# Mutating a nanobody against an ArnR1-like winged helix domain

The site on this archaeal ArnR1-like winged helix-turn-helix domain-containing protein poses a mixed chemical problem. Its helices and strands place acidic, basic and hydrophobic side chains close together, so a binder must cover nonpolar surface without stranding the polar groups beside it. The binder here is a nanobody (VHH). All structures and binding effects come from evaluating computer-modelled interfaces, not from measurement.

Target sequence: MKAKRTKLEIIRDMLNILQRNRKVKITHLIYKANLSNNSIKPYLDDLLKNGLVEQYAEDDQKLFRITMKGNEFLMEFSKIKVFSESFGL

Starting nanobody: QVQLQESGGGLVQAGGSLRLSCAASGRTSSTVSMGWFRQAPGKEREFVATILWLFGITYYTDSVKGRFTISRDNAKNTVYLQMNSLKPDDTAVYYCAAARRYSGRGIRPDDVNYWGQGTQVTVSS

A model of the two together, with the target as the first chain:
Amino acid sequence: MKAKRTKLEIIRDMLNILQRNRKVKITHLIYKANLSNNSIKPYLDDLLKNGLVEQYAEDDQKLFRITMKGNEFLMEFSKIKVFSESFGL
Amino acid sequence: QVQLQESGGGLVQAGGSLRLSCAASGRTSSTVSMGWFRQAPGKEREFVATILWLFGITYYTDSVKGRFTISRDNAKNTVYLQMNSLKPDDTAVYYCAAARRYSGRGIRPDDVNYWGQGTQVTVSS
Repeated sequence: MKAKRTKLEIIRDMLNILQRNRKVKITHLIYKANLSNNSIKPYLDDLLKNGLVEQYAEDDQKLFRITMKGNEFLMEFSKIKVFSESFGL
Repeated sequence: QVQLQESGGGLVQAGGSLRLSCAASGRTSSTVSMGWFRQAPGKEREFVATILWLFGITYYTDSVKGRFTISRDNAKNTVYLQMNSLKPDDTAVYYCAAARRYSGRGIRPDDVNYWGQGTQVTVSS
């Protein structure tokens, strides 16, 4: 049996994808985050509603990007990871 | 490049219902959300509800939750606001709005790219 990612790890992965890529479509986000159409919905809803991610239209394409608040969230996540690793990993 | 036309406003007694419609035309694929704002006399325009292209996700301002329902008919490029259990405080001009980008728990007026002309809703006590 393989371990599944936690909700926070999935959110981190989605935000990292959006931080490192430009003009990200929903299909690209699903693929890169190793999710499905149904499984991505609650995470993306949470990210949009909390202002960590923005949807925008450009050249008739519907795209996603990370917001400043999303970048701040990733920075706090990284601090927790470094702290946790110093404790025994 | 997107035109919005509201209809369905009018006078209704408190506790009654109305259904607003907003028909969109032009380059509607250039938007990610459509929704409704309202403006009472002497007040600023405030967010009411929005529906996103993405999965049909909806958001409502707290004062209308459970009473108002936003929905979309993609074939007609039309968004509806079903308003139930209307209160005198719901009296306002209701504006259809469409945006090219979306983030947060609604649409700020400054983020709206296209406005309708507005439709009056009056709720008598």

Numbering runs sequentially along each chain rather than following an antibody scheme. Each variant carries a mutation in the nanobody and is compared with the baseline, the best design up to that point.

## S103->D

In CDR3, S103 hydrogen-bonds to the backbone of target V53 and rests against target E54. Aspartate here is predicted to be harmful. The variant has no reliable modelled pose, so its contacts cannot be read, but a negative charge beside target E54 is a plausible cause.

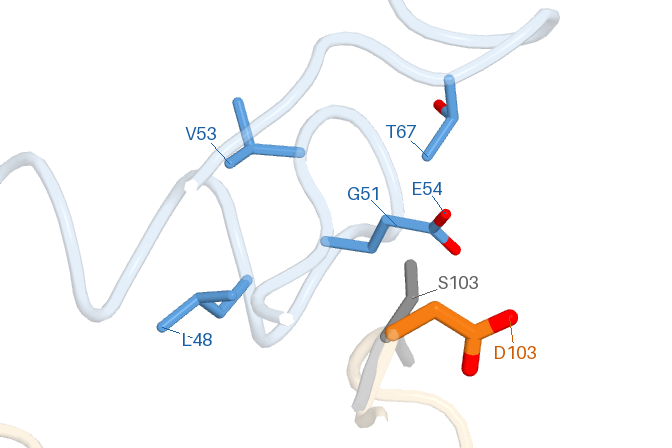
S103->D near target L48, V53 and E54, with the old side chain in gray, the new one in orange and target residues in blue. The close-ups each come from a single predicted structure, whose polar contacts are dashed; only those that persist from model to model count as bonds in the text.

## I57->S

I57, in CDR2, lies against target D45. The change to serine is predicted to be very helpful, and it becomes the baseline. S57 hydrogen-bonds to target D45, while binder F55 loses contact with target I40. The likely gain is that a carboxylate formerly facing hydrocarbon now has a hydroxyl partner.

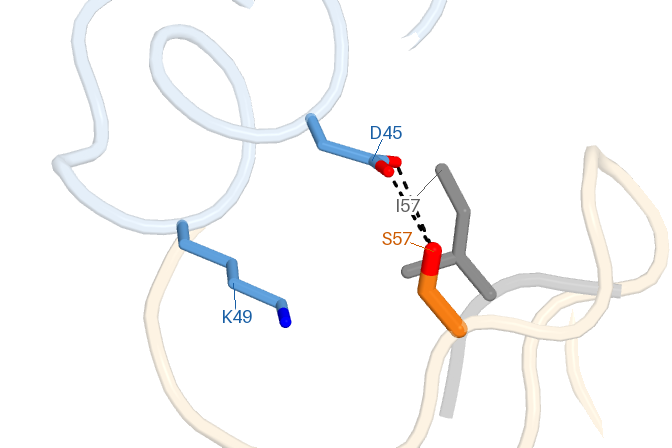
I57->S with target D45 and K49.

## Y102->W

Y102, in CDR3, pairs its backbone with that of target Q55. Tryptophan is predicted to be harmful and is not kept. The backbone hydrogen bond survives, so the contacts leave the loss unexplained.

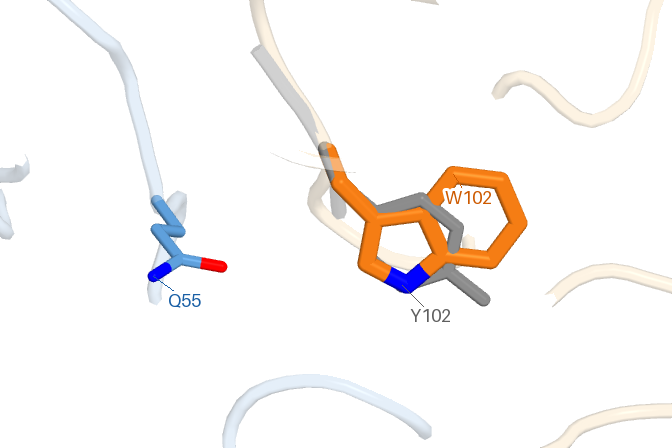
Y102->W with target Q55.

## F55->Y

The ring of binder F55, in CDR2, sits against target I26 and K41. Adding a hydroxyl is predicted to be helpful, and Y55 joins S57 in the baseline. Tyrosine stays on target K41 but leaves I26. No new hydrogen bond appears, though the result suggests that this spot suits a more polar group.

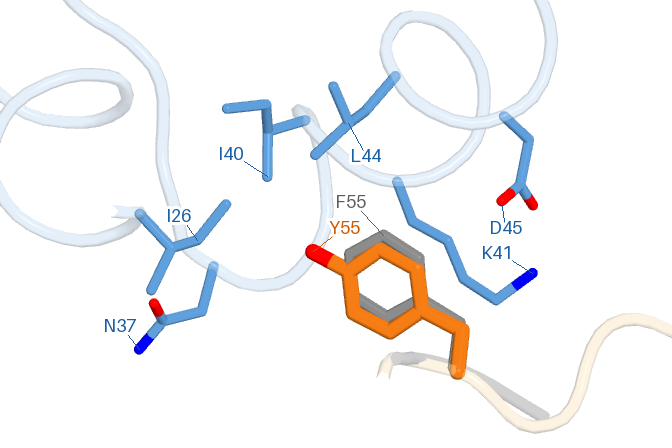
F55->Y among target I26, I40, K41, L44 and D45.

## Y102->W again

On the updated baseline, Y102 still bonds to target Q55 through its backbone. This time tryptophan is predicted to be strongly harmful. W102 keeps that bond and reaches target L48, but binder R105 loses contact with target K49. The larger ring may make room for itself at the expense of the rest of the loop.

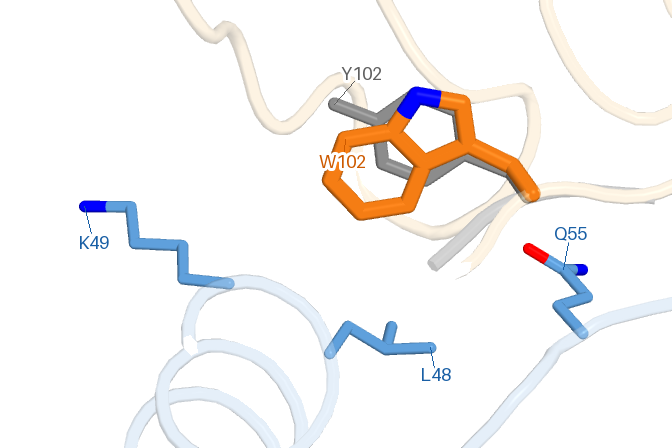
Y102->W with target L48, K49 and Q55.

## R105->Y

R105, in CDR3, leans on target K49, bringing positive charges close together. Replacing it with tyrosine is predicted to be very harmful. Y105 stays against target K49 and adds a backbone hydrogen bond to it, and binder Y102 now touches target L48. However, binder S103 loses its bond to target V53. A shift in the loop seems to cost more than removing the like charge gains.

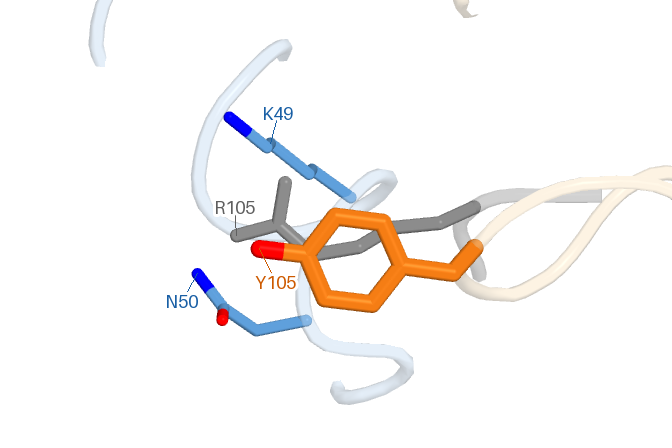
R105->Y beside target K49 and N50.

## R101->S

In this baseline, CDR3 residue R101 lies across target E54 and Y56, near the like charge of target R65. Serine is predicted to be harmful, so arginine stays. S101 still touches both residues and hydrogen-bonds to target E54. Arginine's length and its charge near that glutamate probably outweigh any repulsion from target R65.

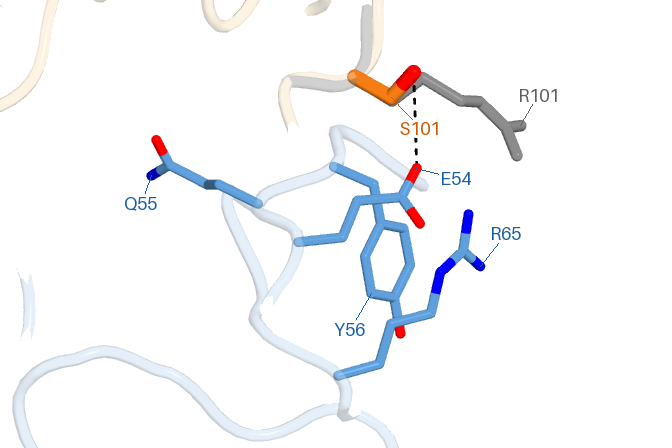
R101->S with target E54, Y56 and R65.

## Y102->T

Threonine puts a small, branched side chain in place of Y102, the backbone partner of target Q55. The mutation is predicted to be severely harmful. The backbone bond remains, but binder R101 no longer packs against target E54 and binder S103 lets go of target V53. Tyrosine may help hold its neighbours in position.

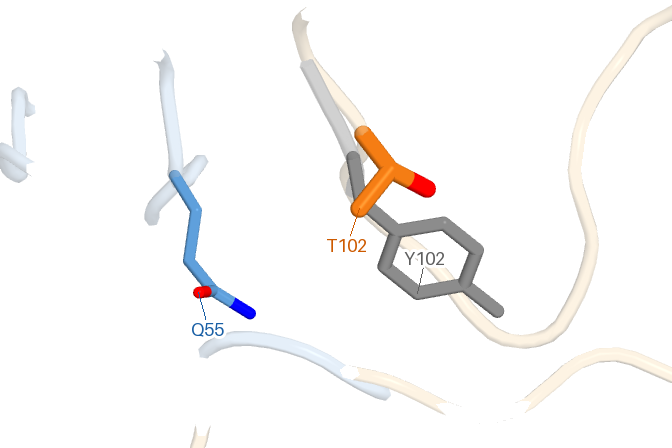
Y102->T with target Q55.

## G104->E

G104, in CDR3, makes a backbone-to-backbone hydrogen bond with target L48. Glutamate here is predicted to be strongly harmful. It retains that bond and adds a salt bridge to target K69, yet the bond from binder S103 to target V53 disappears. The loop probably relies on glycine's small size or backbone freedom, and the new ion pair does not compensate.

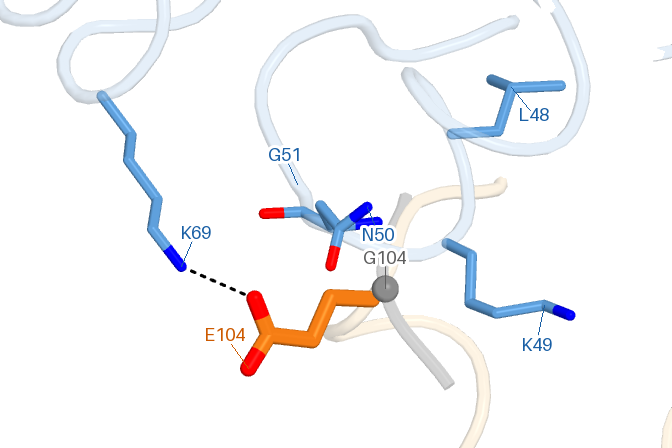
G104->E near target L48, G51 and K69.

## T31->Y

T31, in CDR1, only grazes target A57 and K62. Tyrosine is predicted to be harmless but no real gain, and the baseline keeps threonine. Y31 makes a backbone hydrogen bond to target K62 while binder S29 loses its own, which looks like an even trade.

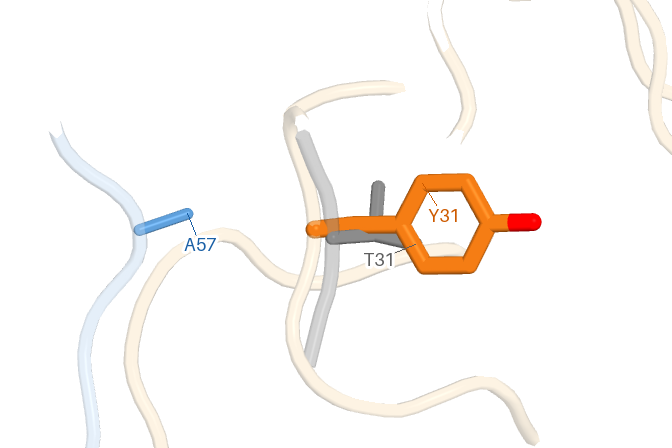
T31->Y with target A57.

## G104->F

Phenylalanine brings a bulky ring to G104, whose backbone bonds to target L48. This is predicted to be very harmful, and the model finds no convincing pose. As with glutamate, the likely problem is adding a side chain where the loop has little room for one.

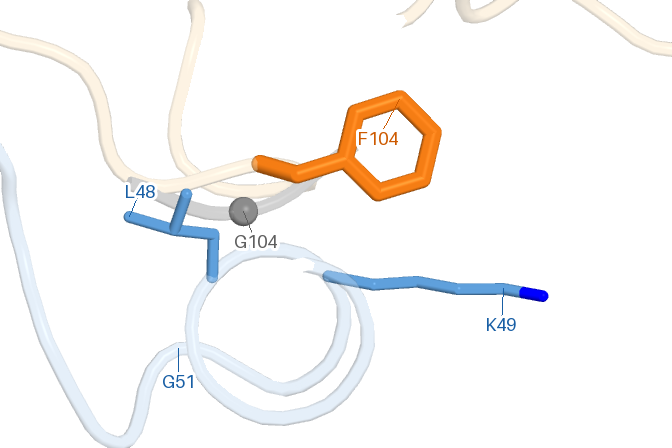
G104->F near target L48, K49 and G51.

## Y55->Q

Binder Y55 rests against target K41. Glutamine is predicted to be helpful and is carried forward with S57. Binder Q55 gives up that contact and hydrogen-bonds to the target's own Q55, while binder L54 gains contact with target K62. From phenylalanine through tyrosine to glutamine, the trend suggests that polarity serves this position better than an aromatic ring does.

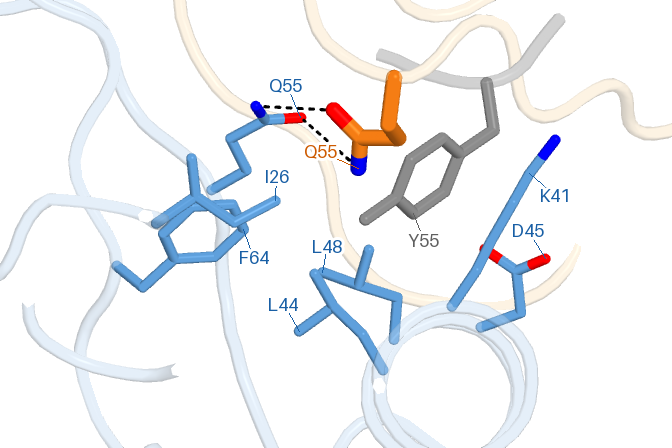
Y55->Q among target I26, K41, L48, Q55 and F64.

## L54->K

L54, in CDR2, nestles against target I26, K62 and F64. The switch to lysine is predicted to be severely harmful. No dependable pose emerges, but the mutation presumably forces a charge into a largely hydrophobic patch, next to another lysine.

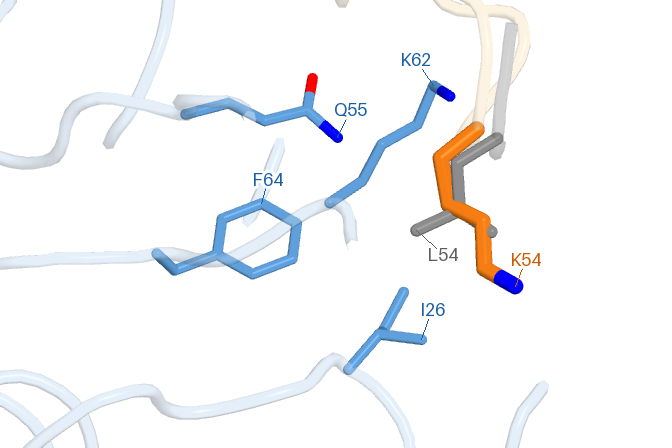
L54->K with target I26, K62 and F64.

## S103->Y

S103 still bonds to the backbone of target V53 and touches target E54. Tyrosine is predicted to be harmful and is dropped. It keeps the contact with target E54 but loses the hydrogen bond, probably because its hydroxyl sits too far out. Taken with the aspartate variant, this points to a need for a short, neutral donor.

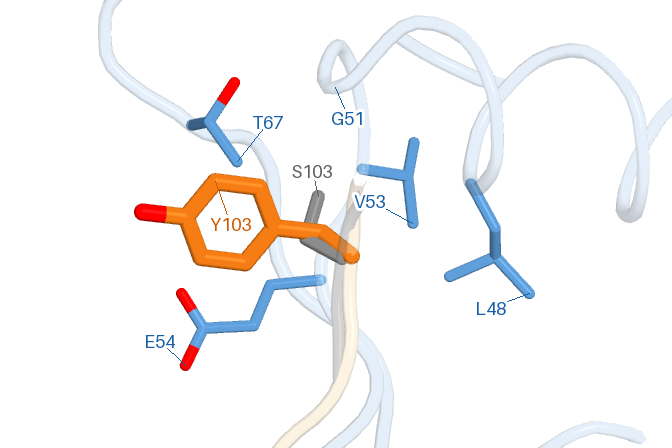
S103->Y near target L48, V53 and E54.

## L54->T

Threonine shortens L54, which spans target I26, K62 and F64. The variant is predicted to be harmful, though less so than lysine. T54 keeps target I26 and hydrogen-bonds to target Q55, but no longer reaches K62 or F64. Binder V32 and W53 pick up contact with target K62, while binder T31 loses the backbone bond it makes to that residue in this baseline. A new hydrogen bond apparently cannot replace leucine's hydrophobic coverage.

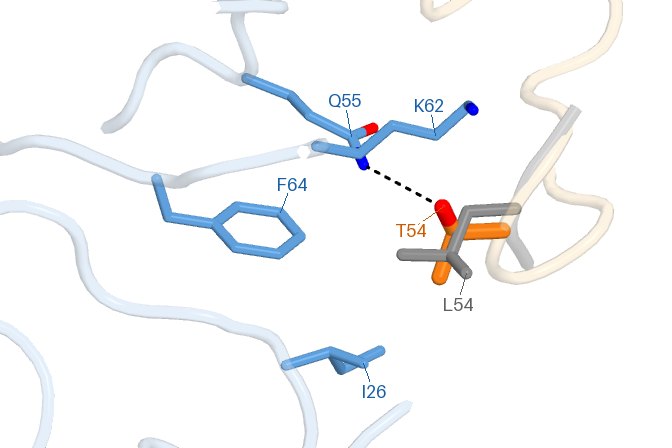
L54->T with target I26, Q55, K62 and F64.

## Y102->R

Arginine introduces a long, charged side chain at Y102, which pairs with the backbone of target Q55. It is predicted to be strongly harmful, with no trustworthy pose to inspect. Larger, smaller and charged replacements all fare worse than tyrosine, suggesting a role in shaping the loop that its target contact does not reveal.

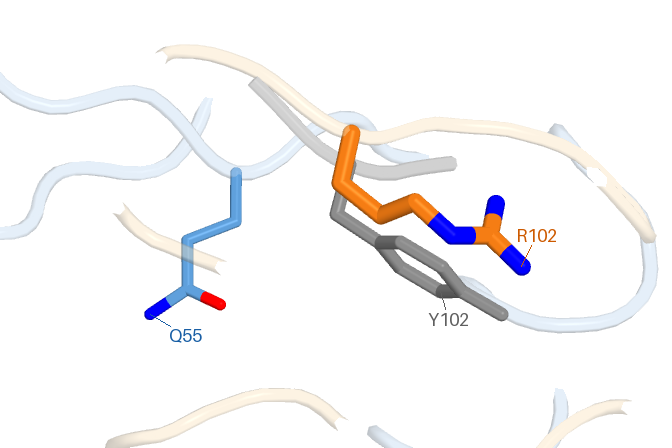
Y102->R with target Q55.

## R27->S

R27, in CDR1, forms a salt bridge with target D60. Serine is predicted to be harmless, with about the same standing as the baseline, and is not adopted. S27 makes no lasting contact with the target. Binder W53 gains contact with target K62, while binder T31 loses its bond to target K62 and binder R101 its current salt bridge to target E54. The bridge to target D60 may be too exposed to water to contribute much.

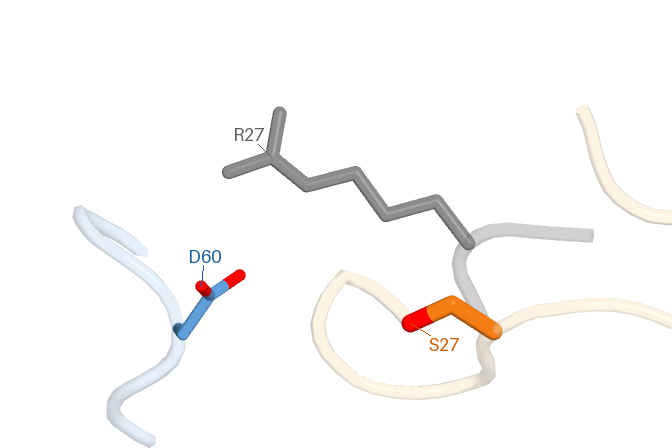
R27->S with target D60.

## L52->T

L52, in CDR2, only brushes target L48 and Q55. Threonine is predicted to be very harmful. T52 retains just the faint touch on target Q55, and the changes spread. Binder W53 and Y102 gain contact with target K62 and L48 respectively, but binder T31 loses its bond to target K62, R101 its packing on target E54, and S103 its bond to target V53. Leucine probably supports the arrangement of the binding loops.

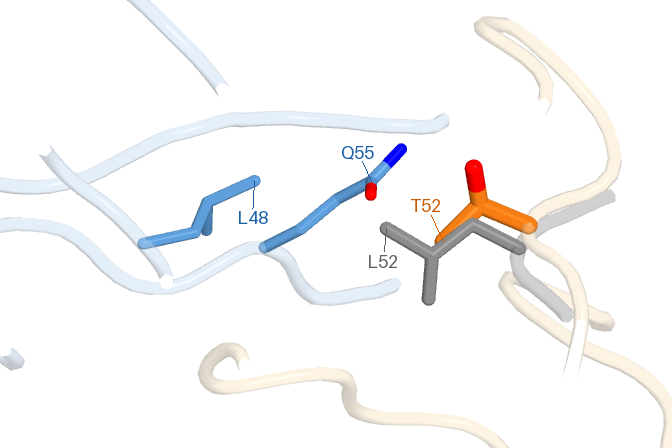
L52->T with target L48 and Q55.

## W53->Q

W53, in CDR2, makes only marginal contact with target K62. Glutamine is predicted to be harmless, making no clear difference, so tryptophan stays. Q53 touches the same lysine just as lightly, which suggests that the large ring adds little here.

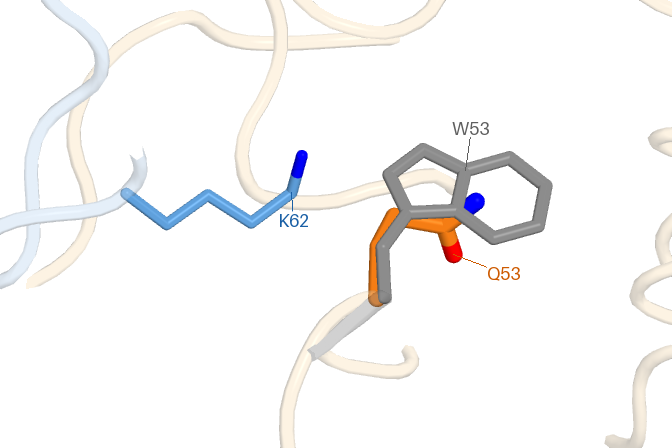
W53->Q with target K62.

## The resulting design

The best design overall carries I57->S and F55->Q, the latter reached by way of tyrosine. It is predicted to bind far better than the starting nanobody, and its interface is modelled with confidence.

Final nanobody: QVQLQESGGGLVQAGGSLRLSCAASGRTSSTVSMGWFRQAPGKEREFVATILWLQGSTYYTDSVKGRFTISRDNAKNTVYLQMNSLKPDDTAVYYCAAARRYSGRGIRPDDVNYWGQGTQVTVSS

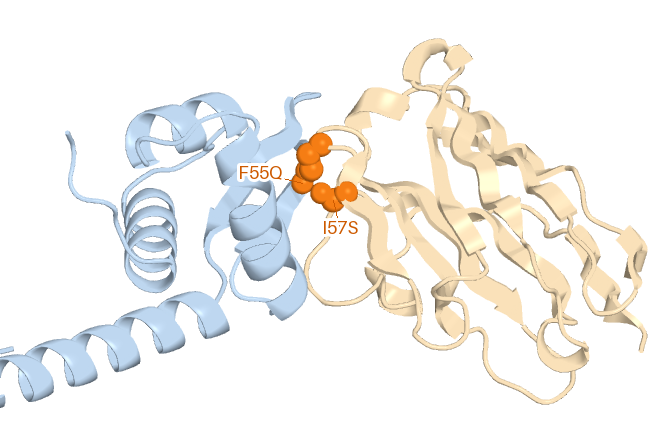
The whole final complex, with the target in pale blue, the binder in pale orange and the side chains that differ from the start as orange spheres.

## What this target wants from a binder

The predictions favor a CDR3 that holds the target largely through its backbone. Binder R100 and Y102 pair with the strand at target A57 and Q55, S103 bonds to target V53, and G104 to target L48. This arrangement does best with tyrosine at 102, serine at 103 and glycine at 104. Arginine is preferred at 101, against target E54 and Y56, and at 105, against target K49 and N50, despite nearby positive charges.

In CDR2, the models favor a hydrophobic leucine at 54 to cover target I26 and F64, and another at 52, probably as support. Neutral polar side chains do best nearby: glutamine at 55 for target Q55, and serine at 57 for target D45. CDR1 contacts target Q55 through A57 with V32 and target D60 and K62 with S29, though neither binder residue is tested. Binder positions 27, 31 and 53 each tolerate the replacement tried.

The predictions weigh against charge at binder position 54 or 103, added bulk at 103 or 104, and replacing Y102. They also disfavor mutations that disturb the bond from binder S103 to target V53, since every variant seen to lose it fares worse, even when it gains a salt bridge or another hydrogen bond.